# Shaping a minibinder for a Rhodosorus marinus glutaredoxin domain-containing protein

Target sequence: MAARNTEMIFKDCLRESVVIFCTSSCNSTREVRYELAVAREGIPGVRKSTVVHLDRIRGGRALRKYLVETTNVKSGPIVFIDGKLVGSADEVKRLYRAGELRGMIAEAVRKSRLRRGHSSSVQYDSQLPIVSQDA

Starting binder, 84 residues: MEEFWRLYDEAMAEAFRLQDAAEARRRGESRESAPDLLERLERFERAVAEVYRLAREQGASESILRSLRIHLRFARRQIRALRA

The site is a largely helical face of this glutaredoxin domain-containing protein. The binder's first helix lies against target Arg30, Glu31, Tyr34 and Arg97, while its third meets Tyr34, Val38, Glu41 and Tyr96.

However plausible they seem, all structures and binding effects here are computed, not measured. Each variant alters the incumbent, the best design so far, and is compared with it. Substitutions always refer to the binder.

## p.Ser61Glu

What does glutamate do in the loop before helix 3?

Result: Predicted affinity is essentially unchanged. Ser61 only grazes target Tyr96, Arg97 and Gly99. Glu61 rests against Gly99 but forms no salt bridge, which may be why its charge brings nothing. The incumbent stays.

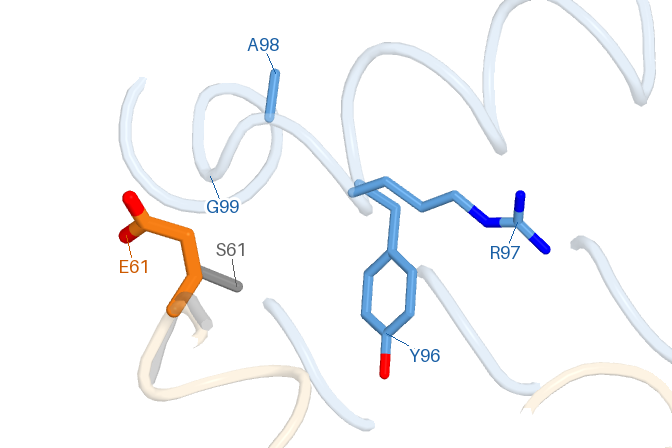
Substitution p.Ser61Glu near target Tyr96, Arg97 and Gly99, with the old side chain gray, the new one orange and target residues blue. Here and below, any dashes link polar atoms that lie close in one sampled model; the description keeps to bonds found in a majority of the models.

## p.Asp9Glu + p.Arg66Ala + p.Ile70Val

How does a longer acid in helix 1 combine with two smaller side chains in helix 3?

Result: The variant is less likely to bind, by the model, and is dropped. In the incumbent, Asp9 pairs with target Arg97, Arg66 hydrogen-bonds to the Val38 backbone, and Ile70 skims Tyr34, Val38 and Glu41. No reliable pose emerges, and the blame cannot be divided.

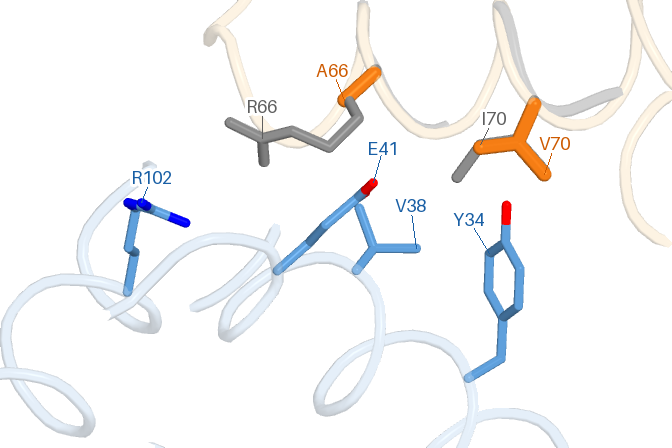
Substitutions p.Arg66Ala and p.Ile70Val, overlaid on the earlier pose, with target Tyr34, Val38, Glu41 and Arg102.

## p.Ile64Met

Can methionine stand in for isoleucine in helix 3?

Result: Predicted affinity is far lower. Ile64 sits against target Tyr96, whereas the methionine variant finds no convincing placement. Both residues are hydrophobic, so the compact, branched shape of isoleucine probably matters. Ile64 stays.

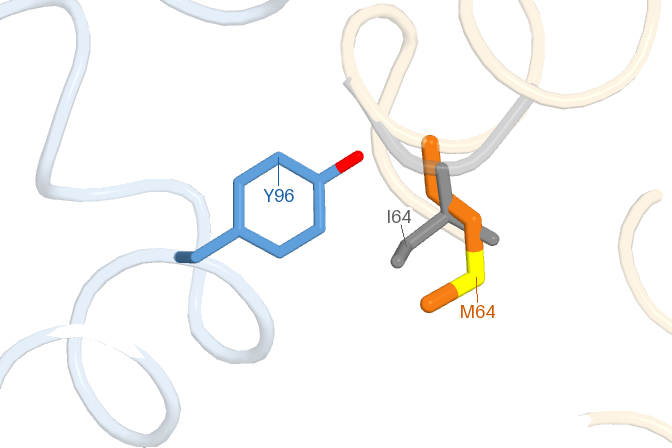
Substitution p.Ile64Met, overlaid on the earlier pose, beside target Tyr96.

## p.Arg66Gln

What if this helix 3 arginine becomes neutral but stays polar?

Result: Binding is less likely, by the model. Besides its hydrogen bond to the target's Val38 backbone, Arg66 lies along Val38 and Glu41. The glutamine variant docks uncertainly, suggesting that these contacts outweigh any repulsion from nearby target Arg102. Arg66 remains.

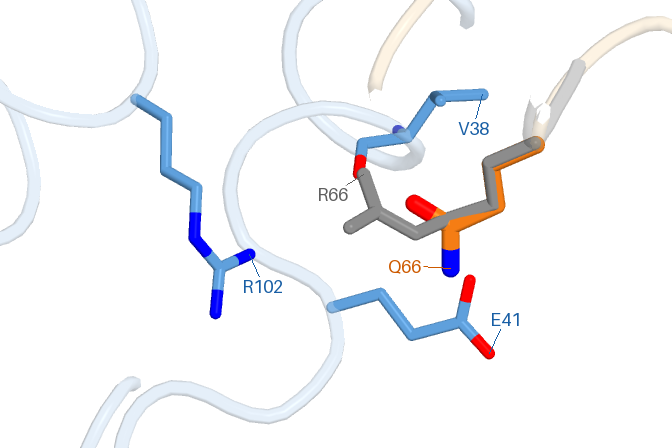
Substitution p.Arg66Gln, overlaid on the earlier pose, with target Val38, Glu41 and Arg102.

## p.Asp9Gln

How does an amide compare with the acid at this helix 1 position?

Result: Glutamine gives lower predicted affinity. Asp9 is close to the like charge of target Glu31 but forms a salt bridge with Arg97. A neutral side chain can do neither, and the pose becomes unreliable, so the bridge seems worth the repulsion. Asp9 is retained.

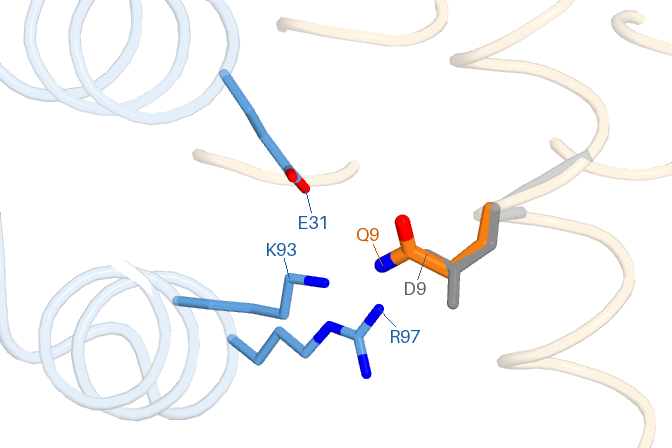
Substitution p.Asp9Gln, overlaid on the earlier pose, with target Glu31, Lys93 and Arg97.

## p.Phe16Leu

Is leucine interchangeable with phenylalanine in helix 1?

Result: By the model, the leucine variant is less likely to bind. Phe16 lies against target Arg30 and Tyr34, both good partners for a flat ring. Leucine presumably covers them less well, though no dependable pose shows this. The incumbent stands.

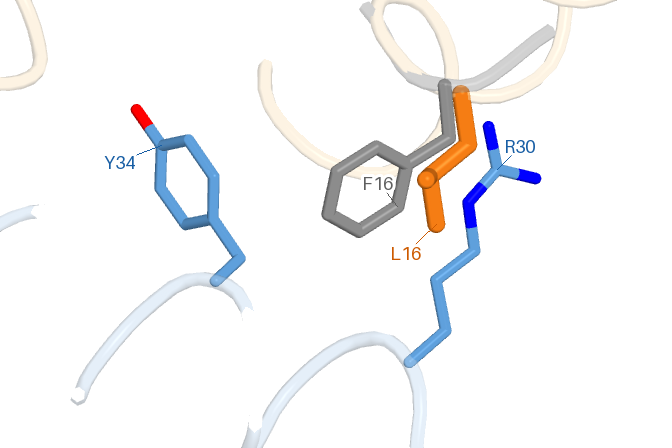
Substitution p.Phe16Leu, overlaid on the earlier pose, beside target Arg30 and Tyr34.

## p.Arg66Ala

What does alanine at position 66 do alone?

Result: Predicted affinity falls, and Arg66 stays. The binder's placement is uncertain, but a methyl group cannot replace arginine's hydrogen bond to the target's Val38 backbone. Together with the glutamine variant, this suggests a need for arginine's reach and charge.

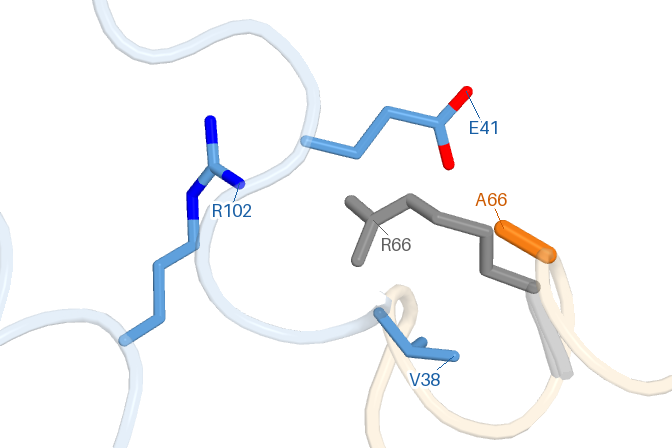
Substitution p.Arg66Ala, overlaid on the earlier pose, with target Val38, Glu41 and Arg102.

## p.Phe16Asp + p.Ile64Leu + p.Ile70Trp

What follows from an acid in helix 1 and two reshaped hydrophobic residues in helix 3?

Result: This combination is less likely to bind, by the model, and is set aside. It removes the ring facing target Arg30 and Tyr34, alters the residue against Tyr96 and adds bulk near Val38. Without a trustworthy pose, any of these could be responsible.

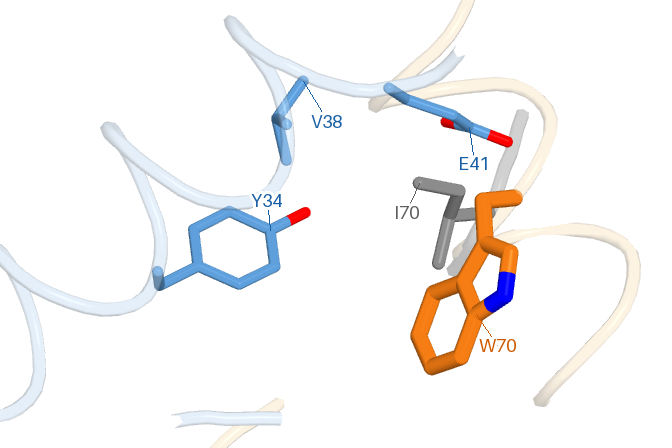
Substitution p.Ile70Trp, overlaid on the earlier pose, with target Tyr34, Val38 and Glu41.

## p.Ser63Thr

What difference does one added methyl group make early in helix 3?

Result: Predicted affinity is higher, and this variant becomes the incumbent. Ser63 touches target Tyr96 and hydrogen-bonds to it through the binder's backbone. The pose shifts and that bond disappears, but Thr63 nestles against Val38, Ala39 and Tyr96. Filling this nonpolar corner probably more than compensates.

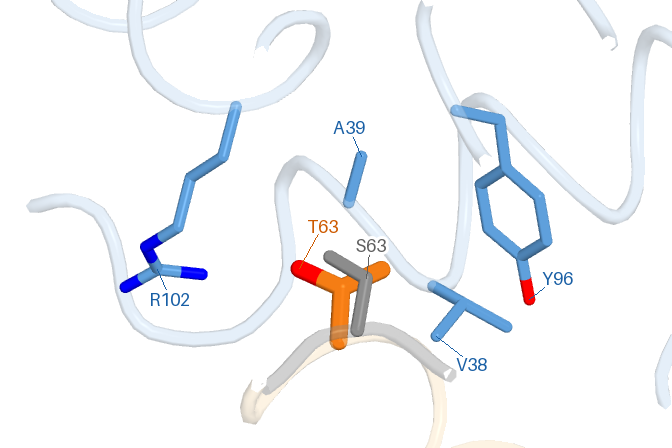
Substitution p.Ser63Thr among target Val38, Ala39, Tyr96 and Arg102.

## p.Phe16Asn

How does a small amide fare at position 16?

Result: The variant is much less likely to bind, by the model. Phe16 now covers target Glu31 as well as Arg30 and Tyr34. Asparagine yields no credible pose, probably because it lacks the ring's broad nonpolar surface. Phe16 stays.

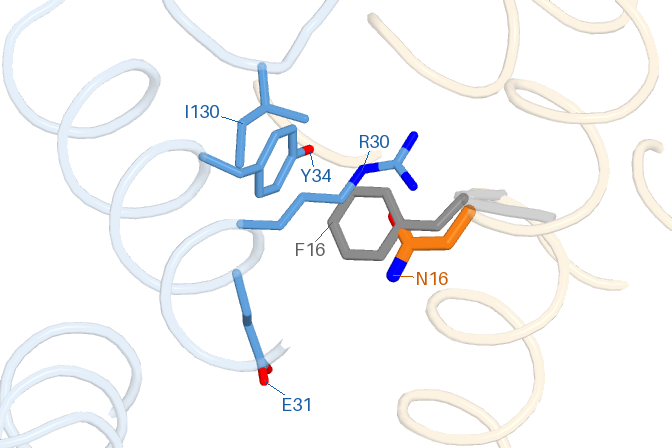
Substitution p.Phe16Asn, overlaid on the earlier pose, with target Arg30, Glu31 and Tyr34.

## p.Tyr8Asn

Can asparagine replace this helix 1 tyrosine?

Result: Predicted affinity drops sharply, so Tyr8 remains. In the incumbent it hydrogen-bonds to target Tyr96. Asparagine can also form hydrogen bonds but is probably too short to reach, and the variant has no well-defined placement.

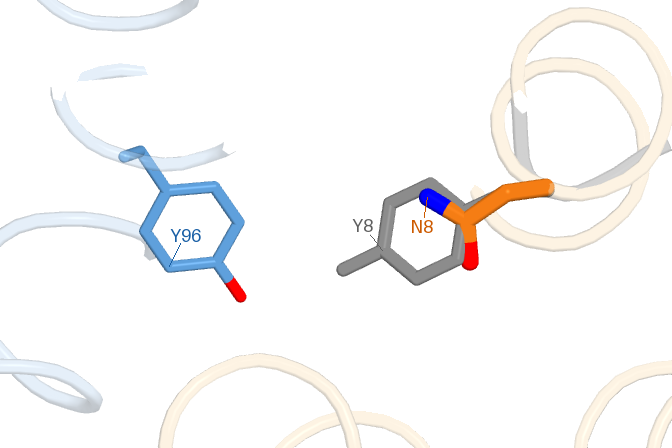
Substitution p.Tyr8Asn, overlaid on the earlier pose, beside target Tyr96.

## p.Arg77Ala

What happens when an arginine late in helix 3 is trimmed?

Result: By the model, binding is about as likely as before. The pose shifts, but neither Arg77 nor Ala77 makes a lasting contact with the target, so the position seems peripheral. The incumbent is unchanged.

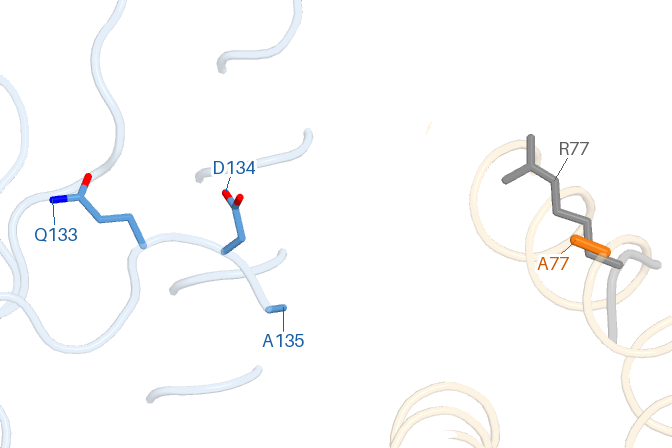
Substitution p.Arg77Ala with target Gln133, Asp134 and Ala135.

## p.Ile64Glu

How does position 64 respond to a negative charge?

Result: Predicted affinity is much lower, and Ile64 stays. No firm pose is found. Glutamate would put a water-seeking group where isoleucine meets the ring of target Tyr96. Like methionine, it also lacks the branching that seems to suit this spot.

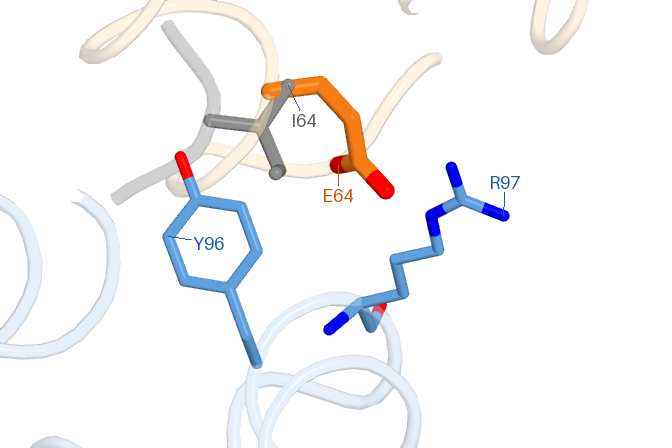
Substitution p.Ile64Glu near target Tyr96 and Arg97.

## p.Trp5Phe + p.Glu14Arg + p.Thr63Ser

What comes of a smaller ring, a charge reversal and a return to serine?

Result: Binding is far less likely, by the model, and the variant is discarded. In the incumbent, Trp5 leans on target Arg97, Glu14 has no steady partner, and Thr63 meets Val38, Ala39 and Tyr96. Undoing the threonine gain plausibly contributes, but the uncertain pose leaves each share unknown.

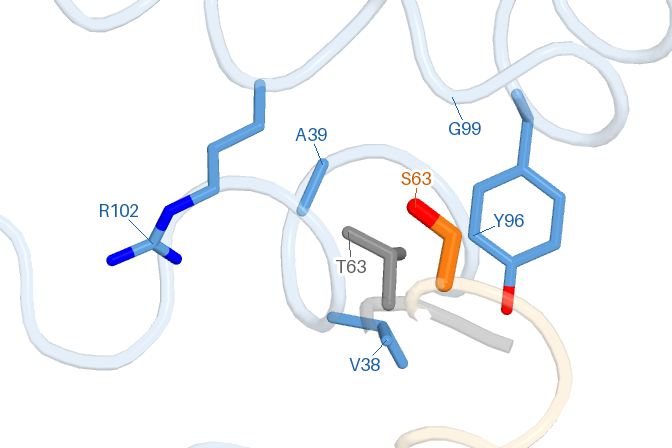
Substitution p.Thr63Ser with target Val38, Ala39 and Tyr96.

## p.Phe16Gly

What if position 16 has no side chain?

Result: A large fall in predicted affinity follows, with no reliable docking. Glycine offers target Arg30, Glu31 and Tyr34 no side chain and may also loosen helix 1. The leucine, asparagine and glycine results all point toward the aromatic ring, which is kept.

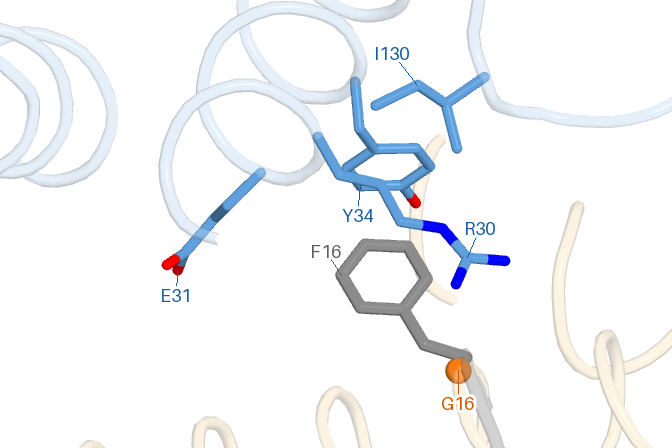
Substitution p.Phe16Gly, overlaid on the earlier pose, with target Arg30, Glu31 and Tyr34.

## p.Ser61Asn

What does asparagine do in the loop before helix 3?

Result: The variant is more likely to bind, by the model, and takes over as incumbent. Ser61 merely brushes target Gly99. In a shifted pose, Asn61 rests on Gly99 and hydrogen-bonds to the Arg97 backbone. Its amide can donate to a backbone carbonyl, as charged glutamate cannot, which may explain their different outcomes.

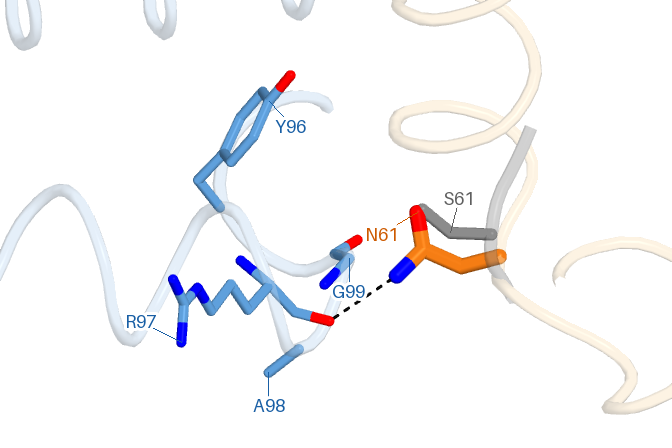
Substitution p.Ser61Asn near target Tyr96, Arg97 and Gly99.

## p.Trp5Phe

How does the smaller ring at position 5 fare alone?

Result: Predicted affinity is lower, and the incumbent keeps Trp5. Both rings lie against target Arg97, so the contacts do not explain the difference. Tryptophan may simply offer arginine a broader face.

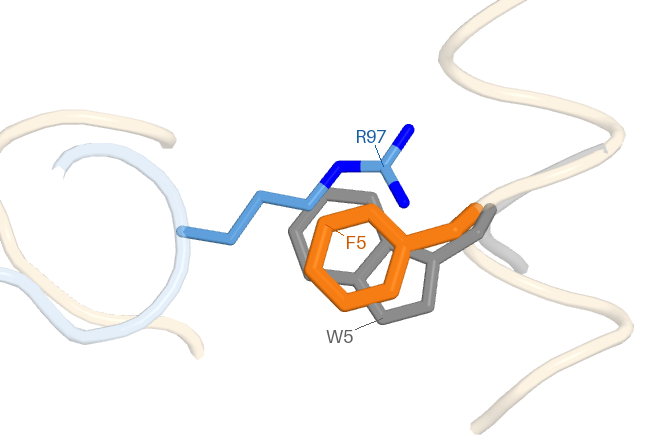
Substitution p.Trp5Phe beside target Arg97, with the old binder laid onto the new pose.

## p.Trp5Phe + p.Met12Gln + p.His71Phe

What if that substitution is joined by glutamine in helix 1 and phenylalanine in helix 3?

Result: Predicted affinity is far higher, and all three substitutions are carried forward. Phe5 still meets target Arg97. Gln12 keeps methionine's contact with Tyr34 and adds a hydrogen bond to Glu35. Phe71 gives up histidine's hydrogen bond to Tyr34 but stays against it. Elsewhere, binder Gln19 gains a hydrogen bond to target Arg30.

Since p.Trp5Phe alone is unfavorable, the gain probably comes from one or both of the other substitutions, but no variant separates them.

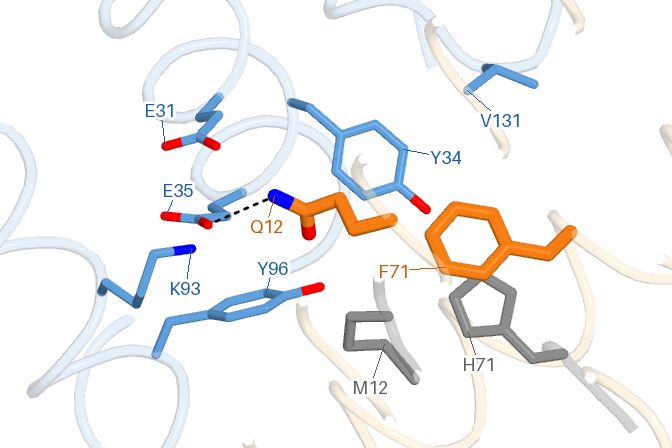
Substitutions p.Met12Gln and p.His71Phe with target Glu31, Tyr34, Glu35 and Tyr96.

## The overall best design

The best design carries p.Trp5Phe + p.Met12Gln + p.Ser61Asn + p.Ser63Thr + p.His71Phe. Its interface is confidently modelled, and its predicted affinity is far higher than the starting binder's.

Final sequence: MEEFFRLYDEAQAEAFRLQDAAEARRRGESRESAPDLLERLERFERAVAEVYRLAREQGANETILRSLRIFLRFARRQIRALRA

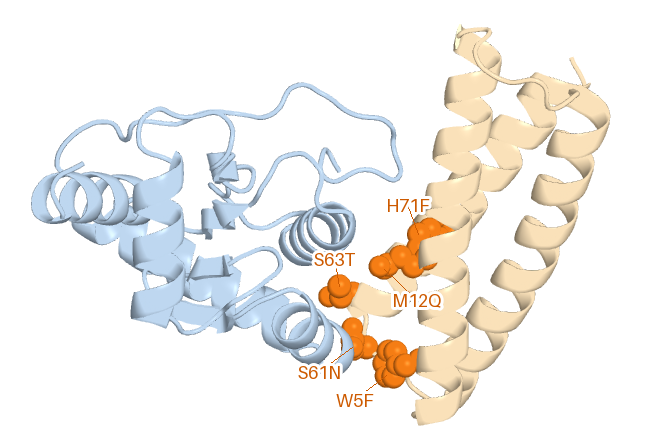
The whole final complex, with the target pale blue, the binder pale orange and side chains that differ from the start as orange spheres.

## What this target wants from a binder

The predictions favor enclosing two target tyrosines. Tyr34 is met by binder Gln12, Phe16, Ser67 and Phe71, with an aromatic ring preferred at 16. Tyr96 is met by Tyr8, Thr63, Ile64 and Ser67. Here the model favors a long hydrogen-bonding side chain at 8, a branched hydrophobic one at 64, and threonine at 63, which also reaches target Val38 and Ala39.

Around this core, the predictions favor binder Asp9 opposite target Lys93 and Arg97, Asn61 at the Arg97 backbone and Arg66 at the Val38 backbone. The final model also pairs binder Gln12 with target Glu35, Gln19 and Asp20 with Arg30, Phe74 with Val131, and a ring at position 5 with Arg97, although phenylalanine there shows no benefit alone.

The predictions argue against shrinking Tyr8 or Phe16, putting methionine or glutamate at 64, and neutralizing Asp9 or Arg66, even though each of those two sits near a like charge.